Minibinder variants against a Staphylococcus hominis pentapeptide repeat-containing protein

Target sequence: FKHCDFSEGIFKNVSSISNSKIINCNFDKSIFENVNFFKTLIIKSNLTVTSFDENHFNTLTIEHSIFKNSNIRNVKFDNVTFKKVIFENVTMDLCHFENVKIKDCIFKHVTINNSSIPEKLLKELHKQDVTFENM

Starting binder sequence: DFRRRVERVFDELADEYRRVLEEEVRRGGSPNKVQQIFQEAAYDSLDELEELAKDEEEKRIGMELAYEYFKRIEEIAKEVLANN

Backbone model:
């Protein structure tokens, strides 16, 4: 998928998004509910005002992308890489982090609640503008 | 010094962003195109920093400057779009 406009998209109980390259796509104000990402690459994509609920990110790379004013809830991150991603005003709640790599990302006003985070990743995120609640 | 080098590069990126945005707005630019121009300007700072920073300390300093740059181009966008 290249240069697609999926703004205000609603992705609910969709079969998994797998073996895909998503490049220069606009997901502004999109909702992802019960969607599995598998072996997928998201590059140069706009993820502003997105809502994720009950998703599984399994072997997902997100690069050169923006999460701004987004809500991520009840998501399992399994073997995920965030590279050159901007996170601003993002809330993550009831998430489970496993094998997550972060490189060259900006974090501002990020809140992580009620989530399971490996100690190494937690130490790395403590260096960023990330608030942790009910951990 | 590293900080000043990064600031000079980011100043140039901000100036280029303003110019490109003003031209696009002058053409009656669509919201999608305006957003795309903003995203490219934001990512350029991270790409330039990757080339400039040689160790983790420089990377840390550069990332703080990249956030300030990000806020700066947000303000530029507000100014240009308000004055169209």
């Amino acid at each position: 998928f290249k240069h697609c406009d999926f703004s205000e998209g609603i992705f609910k109980n969709v079969s998994s998004i797998s073996n895909s390259k998503i490049i220069n796509c606009n997901f502004d104000k999109s909702i992802f509910e019960n969607v599995n990402f598998f072996k997928t690459l998201i590059i140069k994509s706009n993820l502003t005002v997105t809502s994720f609920d009950e998703n599984h990110f399994n072997t997902l790379t997100i690069e050169h992308s923006i999460f701004k004013n987004s809500n991520i809830r009840n998501v399992k991150f399994d073997n995920v890489t965030f590279k050159k991603v901007i996170f601003e005003n993002v809330t993550m709640d009831l998430c489970h982090f496993e094998n997550v790599k972060i490189k060259d990302c900006i974090f501002k006003h990020v809140t992580i609640n009620n989530s399971s985070i490996p100690e190494k990743l937690l130490k790395e995120l403590h260096k960023q503008d990330v608030t942790f609640e009910n951990m | 010094d590293f900080r000043r080098r990064v600031e000079r590069v980011f100043d140039e990126l901000a100036d280029e962003y303003r110019r490109v945005l003003e031209e696009e707005v002058r053409r009656g630019g669509s919201p999608n195109k305006v957003q795309q121009i903003f995203q490219e300007a934001a990512y350029d700072s991270l790409d330039e920093l990757e080339e400039l920073a040689k160790d983790e300390e420089e990377k840390r300093i550069g990332m703080e400057l990249a956030y300030e740059y990000f806020k700066r181009i947000e303000e530029i966008a507000k100014e240009v779009l308000a004055n169209n």

All structures and binding effects here are model predictions, and experiments might show otherwise.

Variant 1. The edit was F38Y, in binder helix 2, where the phenylalanine only grazed target I66. Re: F38Y, the binder was predicted to bind far more loosely than the starting design, which remained the incumbent. No reliable pose emerged. The added hydroxyl may have disturbed the binder's own packing, though the contacts could not show this.

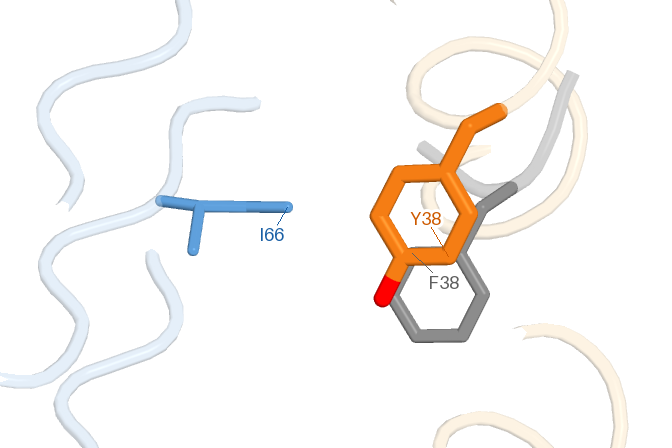
F38Y beside target I66, with the old side chain gray, the new one orange and target residues blue. In every panel, a dashed line is a polar contact in that particular model; the discussion ignores those that don't recur across predictions.

Variant 2. Y67D replaced a helix 3 tyrosine that lay against target I106 and K108. Its predicted annotation was strongly affinity-reducing, and the edit was dropped. The binder could not be placed with confidence. A short, charged aspartate was probably a poor cover for the nonpolar surface of target I106.

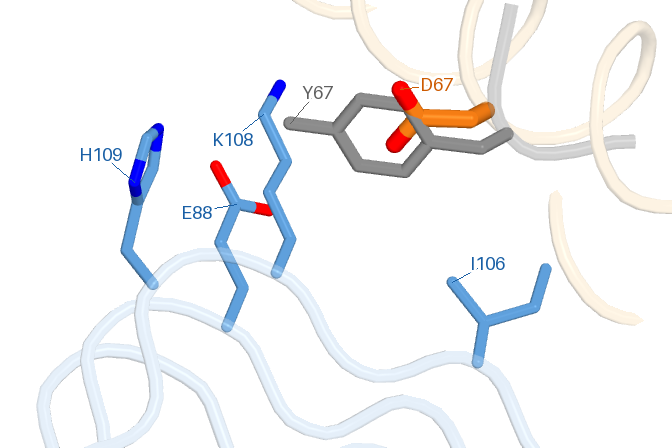
Y67D with target E88, I106, K108 and H109.

Variant 3. A66L enlarged a helix 3 alanine that made only faint contact with target I106. Predicted affinity, with the incumbent as reference, decreased sharply, and alanine stayed. Again there was no dependable pose. Leucine suits a nonpolar neighbor chemically, so lack of room was the likelier problem.

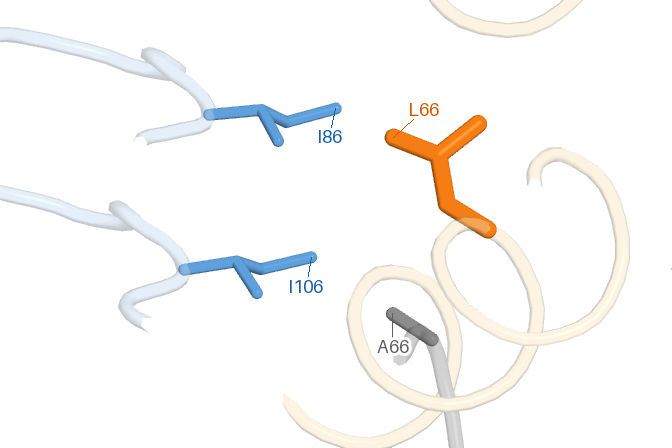
A66L with target I86 and I106.

Variant 4. Y67K put lysine in place of the ring resting on target I106 and K108. Re: Y67K, modelled binding was looser, and the incumbent stood. The lysine still reached target I106 but not K108, while binder F70 picked up I106. Its carbon chain plausibly replaced part of the ring's packing, but a positive charge was likely unwelcome near target K108.

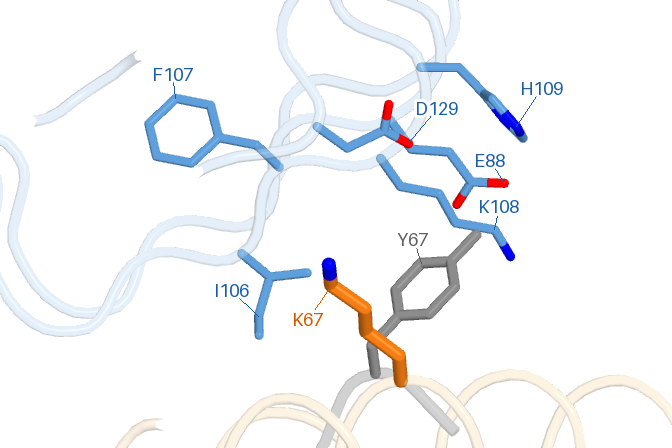
Y67K with target E88, I106, F107, K108 and neighboring residues.

Variant 5. K71E reversed the charge of a helix 3 lysine that formed a salt bridge with target E88. The computed annotation was affinity-reducing, so lysine was retained. The glutamate paired with target K108 instead, and binder Y67 left K108 and hydrogen-bonded to target Q128 and the F107 backbone. The new salt bridge apparently did not make up for the original pairing and the packing lost.

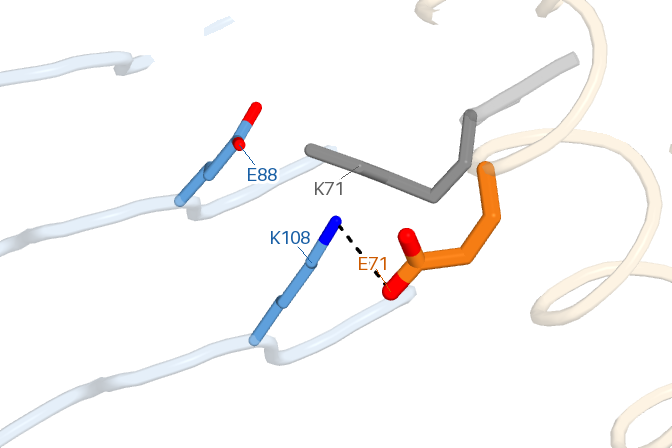
K71E with target E88 and K108.

Variant 6. E64K and A66T were made together in helix 3, where E64 had no stable target contact and A66 brushed target I106. Expected affinity fell steeply relative to the incumbent, and neither edit was kept. No trustworthy pose was found. Threonine's branched side chain may have crowded the site, but the charge reversal could also have been responsible.

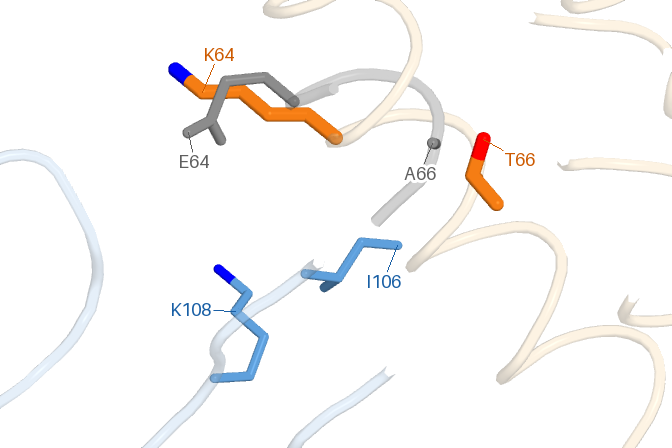
A66T and E64K with target I106 and K108.

Variant 7. This variant combined Y43F and K78R. In helix 2, Y43 lay on target H64, S65 and I66 and hydrogen-bonded to the H64 backbone; K78, in helix 3, had no lasting target contact. Re: this pair, the binder was predicted to bind more tightly, and it became the incumbent. F43 gave up the hydrogen bond but extended its packing to target K84 and I86, while R78 remained unengaged. Binder Y67 also gained a hydrogen bond to target E88. Losing the hydroxyl may have let the ring settle better, although neither edit was tested alone.

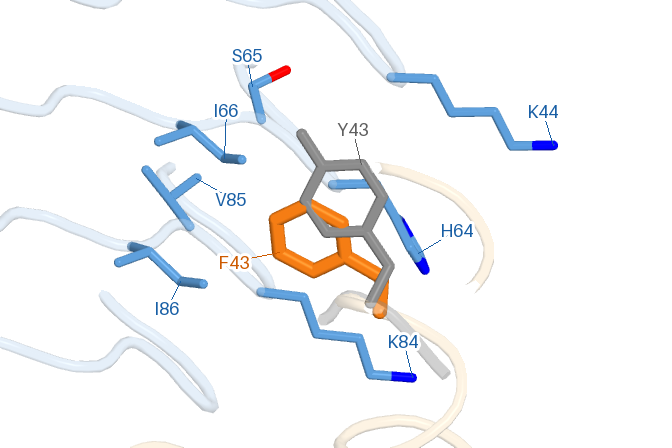
Y43F with target H64, S65, I66, K84, I86 and neighboring residues.

Variant 8. Y67Q removed a tyrosine that now hydrogen-bonded to target E88 and lay against E88, I106 and K108. The predicted annotation was roughly affinity-neutral, and the incumbent kept its tyrosine. Glutamine touched only target I106, which binder F70 also moved to cover. A ring was evidently not essential here, perhaps because an uncharged side chain of moderate length could share that job with its neighbor.

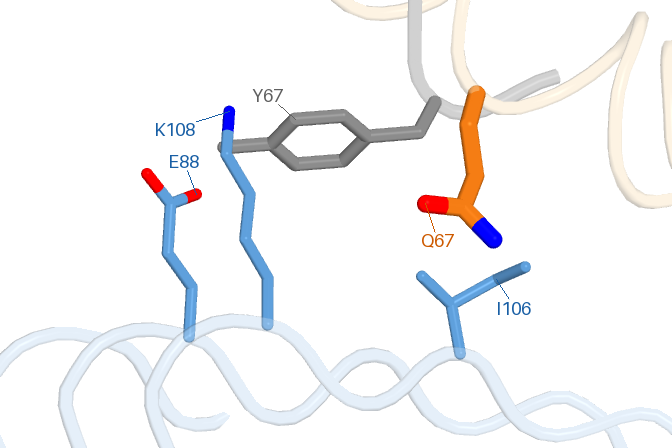
Y67Q with target E88, I106 and K108.

Variant 9. Q39Y and E50W placed aromatic residues in helix 2. Q39 had touched target N46 and I66 and hydrogen-bonded to the N46 backbone, while E50 had a salt bridge with target K84, close to the like-charged D104. Modelled affinity decreased against the incumbent, and both edits were discarded. Y39 spread over target K44, S45, N46, S65 and I66, and W50 rested on D104. However, the E50 salt bridge disappeared, as did binder D47's hydrogen bond to target H64 and binder K59's pairing with target D104. These polar losses may have outweighed the added packing.

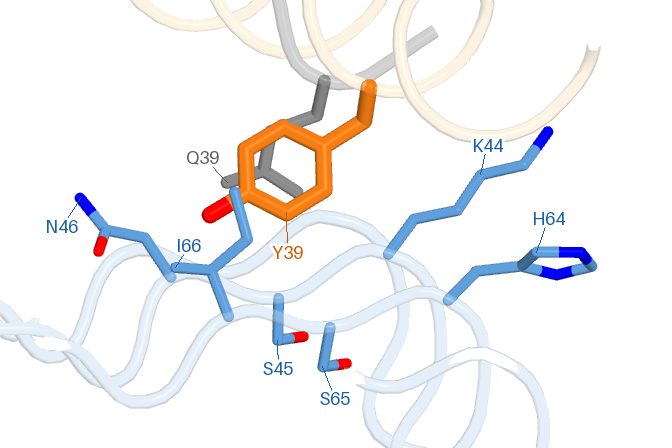
Q39Y with target K44, S45, N46, H64, S65 and I66.

Variant 10. Y67D was tried on the current incumbent, whose tyrosine contacted target E88, I106 and K108. Re: Y67D in this background, predicted binding was much looser, and the edit was rejected. Aspartate scarcely reached target I106 and K108, and the hydrogen bond to E88 was gone. Compared with glutamine, it was probably too short, and its charge a poor match for target E88 and I106.

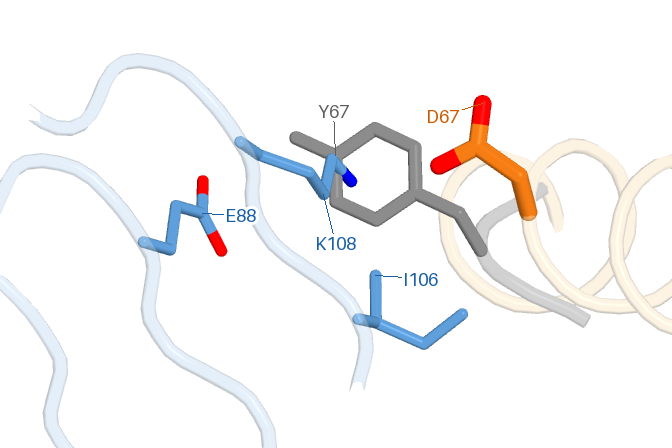
Y67D with target E88, I106 and K108.

Variant 11. F70Y added a hydroxyl to a helix 3 ring that sat on target I86. The computed annotation was affinity-enhancing, and this variant became the incumbent. Y70 kept the I86 contact, and binder L46 regained packing against target I106. No hydrogen bond appeared for the hydroxyl, so the contacts did not clearly explain the gain.

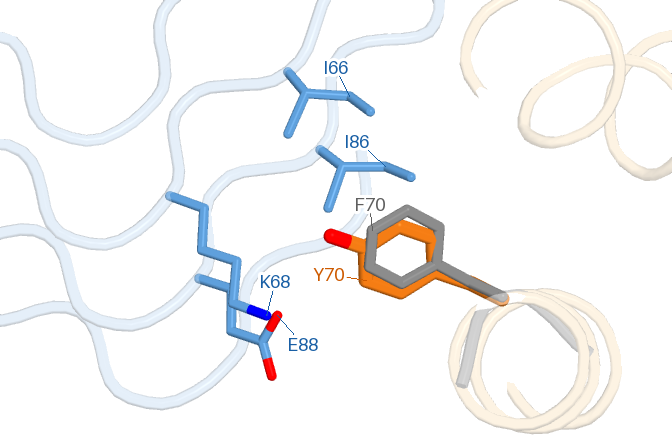
F70Y with target I66, K68, I86 and E88.

Variant 12. E75A shortened a helix 3 glutamate that had no persistent target contact. Predicted affinity was essentially maintained, and the incumbent was unchanged. Alanine made no steady contact either, as expected for a position outside the interface.

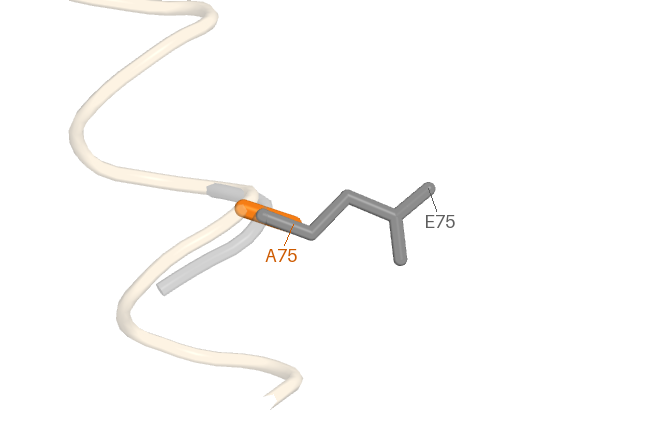
E75A, with no target residue close enough to be drawn.

Variant 13. L46D and E50I changed two helix 2 residues: L46 packed against target K84 and I106, and E50 paired with K84. Re: these edits, the binder was expected to bind far more loosely, and neither was carried forward. D46 hydrogen-bonded to target H64 instead, I50 held no steady contact, and binder F43 lost target K84. Removing both nonpolar packing and a salt bridge around K84 probably caused the drop, though the two effects could not be separated.

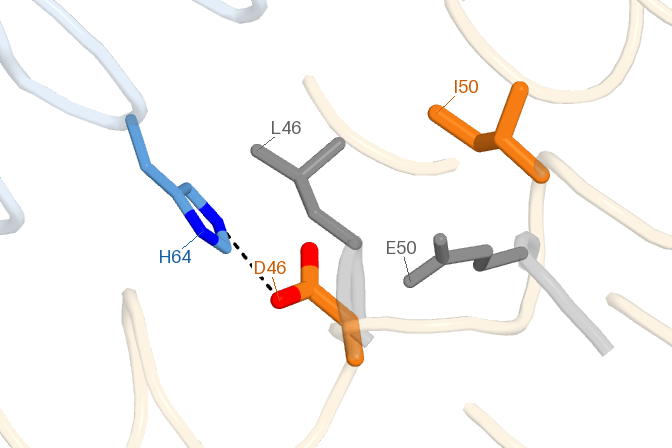
L46D and E50I with target H64, the old binder laid onto the new pose.

Variant 14. A66M lengthened the alanine at the fringe of target I106. Its modelled annotation was strongly affinity-reducing, so alanine stayed. M66 did pack against target I106, as did binder M63, but binder L46 lost that residue and binder F43 lost target K84. Together with the leucine and threonine variants, this suggested that extra bulk at position 66 disturbed better packing nearby.

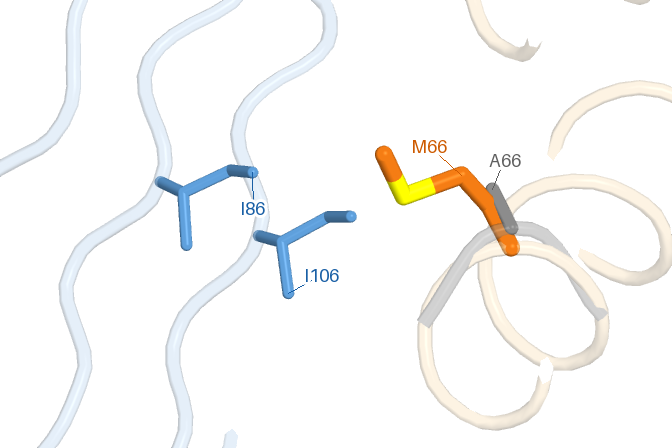
A66M with target I86 and I106.

Variant 15. D47E extended a helix 2 aspartate that hydrogen-bonded to target H64 and formed a salt bridge with K84. Computed affinity held about level with the incumbent, which was retained. Glutamate preserved both interactions and added packing on target K84, while binder L46 lost target I106. The carboxylate seemed to matter more than the length of its stem.

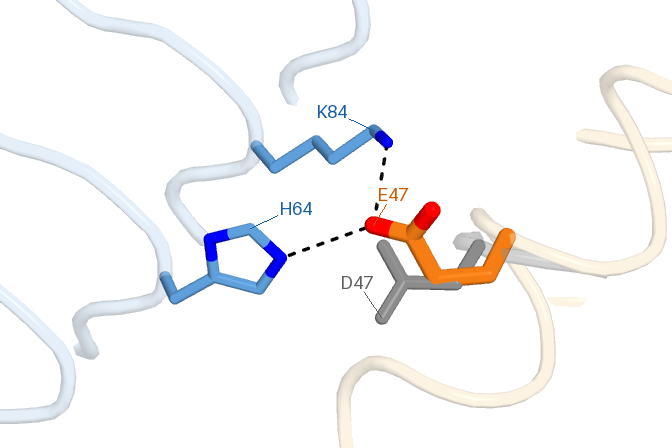
D47E with target H64 and K84.

Variant 16. Q39N was paired with E74K. Q39 now lay on target K44, S45 and I66, with hydrogen bonds to the S45 and H64 backbones; E74, in helix 3, paired with target K68 near E88. Re: this combination, predicted binding was much looser, and the incumbent stood. N39 made only a hydrogen bond to target N46. K74 paired with target E88 but sat near the like-charged K108, and binder F43 lost target I66 and K84. Shorter reach at 39, the lost K68 salt bridge, or both could have been responsible.

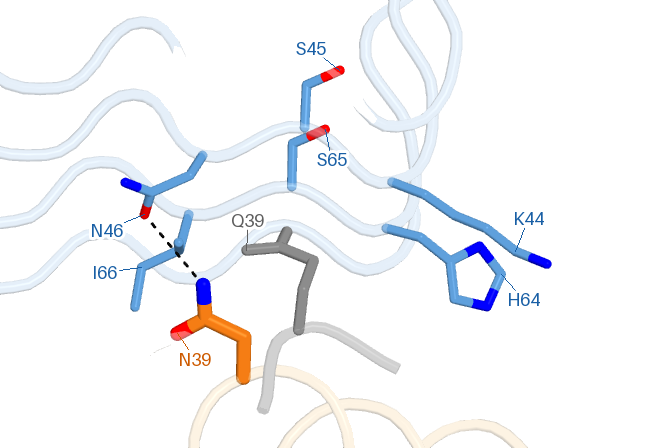
Q39N with target K44, S45, N46, H64, S65 and I66.

Variant 17. K59N replaced a helix 3 lysine that formed a salt bridge with target D104, near the like-charged K103. The predicted annotation was affinity-reducing, and lysine was kept. Asparagine touched target D104 and hydrogen-bonded to K84, but the pose shifted, taking binder F43 off K84 and toward K44 and S45. The salt bridge had probably helped hold the binder in register.

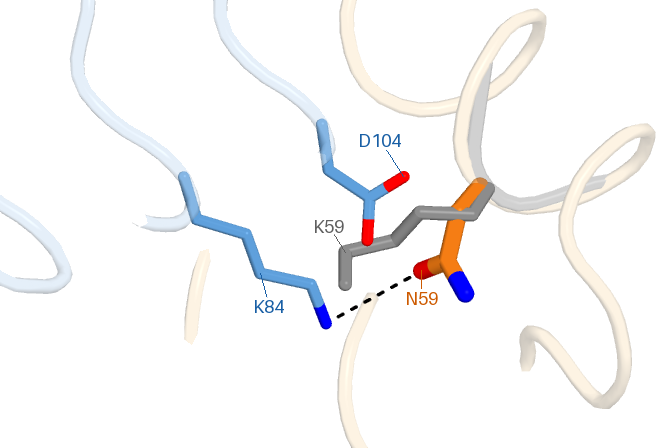
K59N with target K84 and D104, the old binder laid onto the new pose.

Variant 18. Q39M exchanged the glutamine that lay on target K44, S45 and I66 and hydrogen-bonded to the S45 and H64 backbones. Predicted affinity increased over the incumbent, and the edit was adopted. Methionine gave up the hydrogen bonds but covered target K44, S45, N46 and I66, and binder E40 gained a salt bridge with K44. A long, flexible, nonpolar side chain apparently suited this patch.

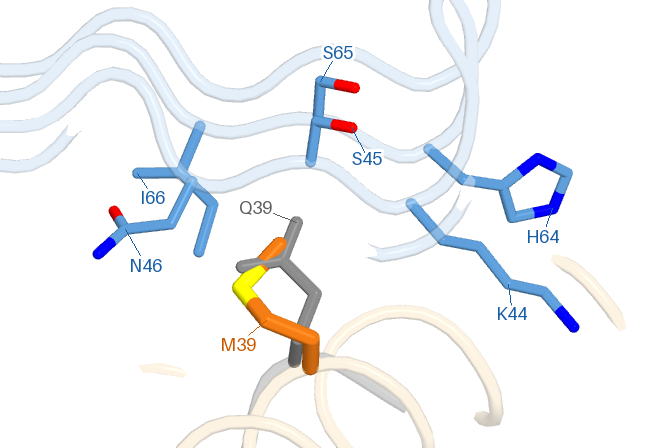
Q39M with target K44, S45, N46, H64, S65 and I66.

The best design overall carried Q39M, Y43F, F70Y and K78R. It was predicted to bind far better than the starting design, with a confidently modelled interface.

Final binder sequence: DFRRRVERVFDELADEYRRVLEEEVRRGGSPNKVQQIFMEAAFDSLDELEELAKDEEEKRIGMELAYEYYKRIEEIAREVLANN

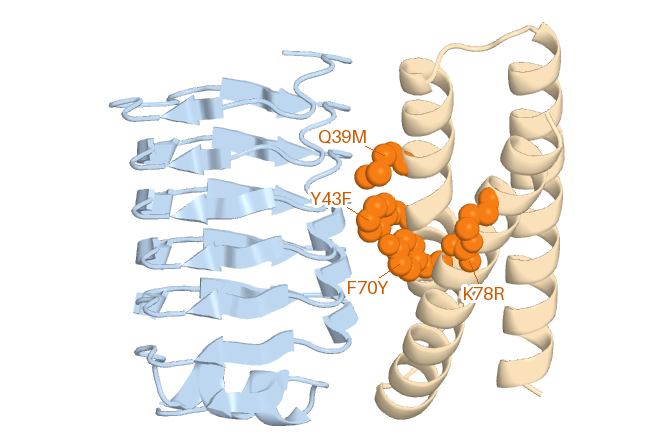
The final complex, with the target pale blue, the binder pale orange and side chains that differ from the start shown as orange spheres.

For this target, the predictions favored covering I66, I86 and I106 with nonpolar and aromatic side chains from binder helices 2 and 3: methionine at 39, phenylalanine at 43, leucine at 46 and tyrosine at 70. Binder position 67 did best with an uncharged residue that reached target I106, either tyrosine or glutamine.

Around that core, the favored designs had matched charges. Binder D47 (or E47) and E50 paired with target K84, binder K59 with target D104, binder K71 with target E88, binder E74 with target K68, and binder E40 with target K44. Support for E50 and E74 came only from combined edits, and E40 was never varied.

The predictions disfavored enlarging binder A66, adding a hydroxyl to F38, placing aspartate or lysine at 67, and removing the positive charge at 59 or 71. A new contact tended to be a poor trade when it displaced existing packing or a salt bridge.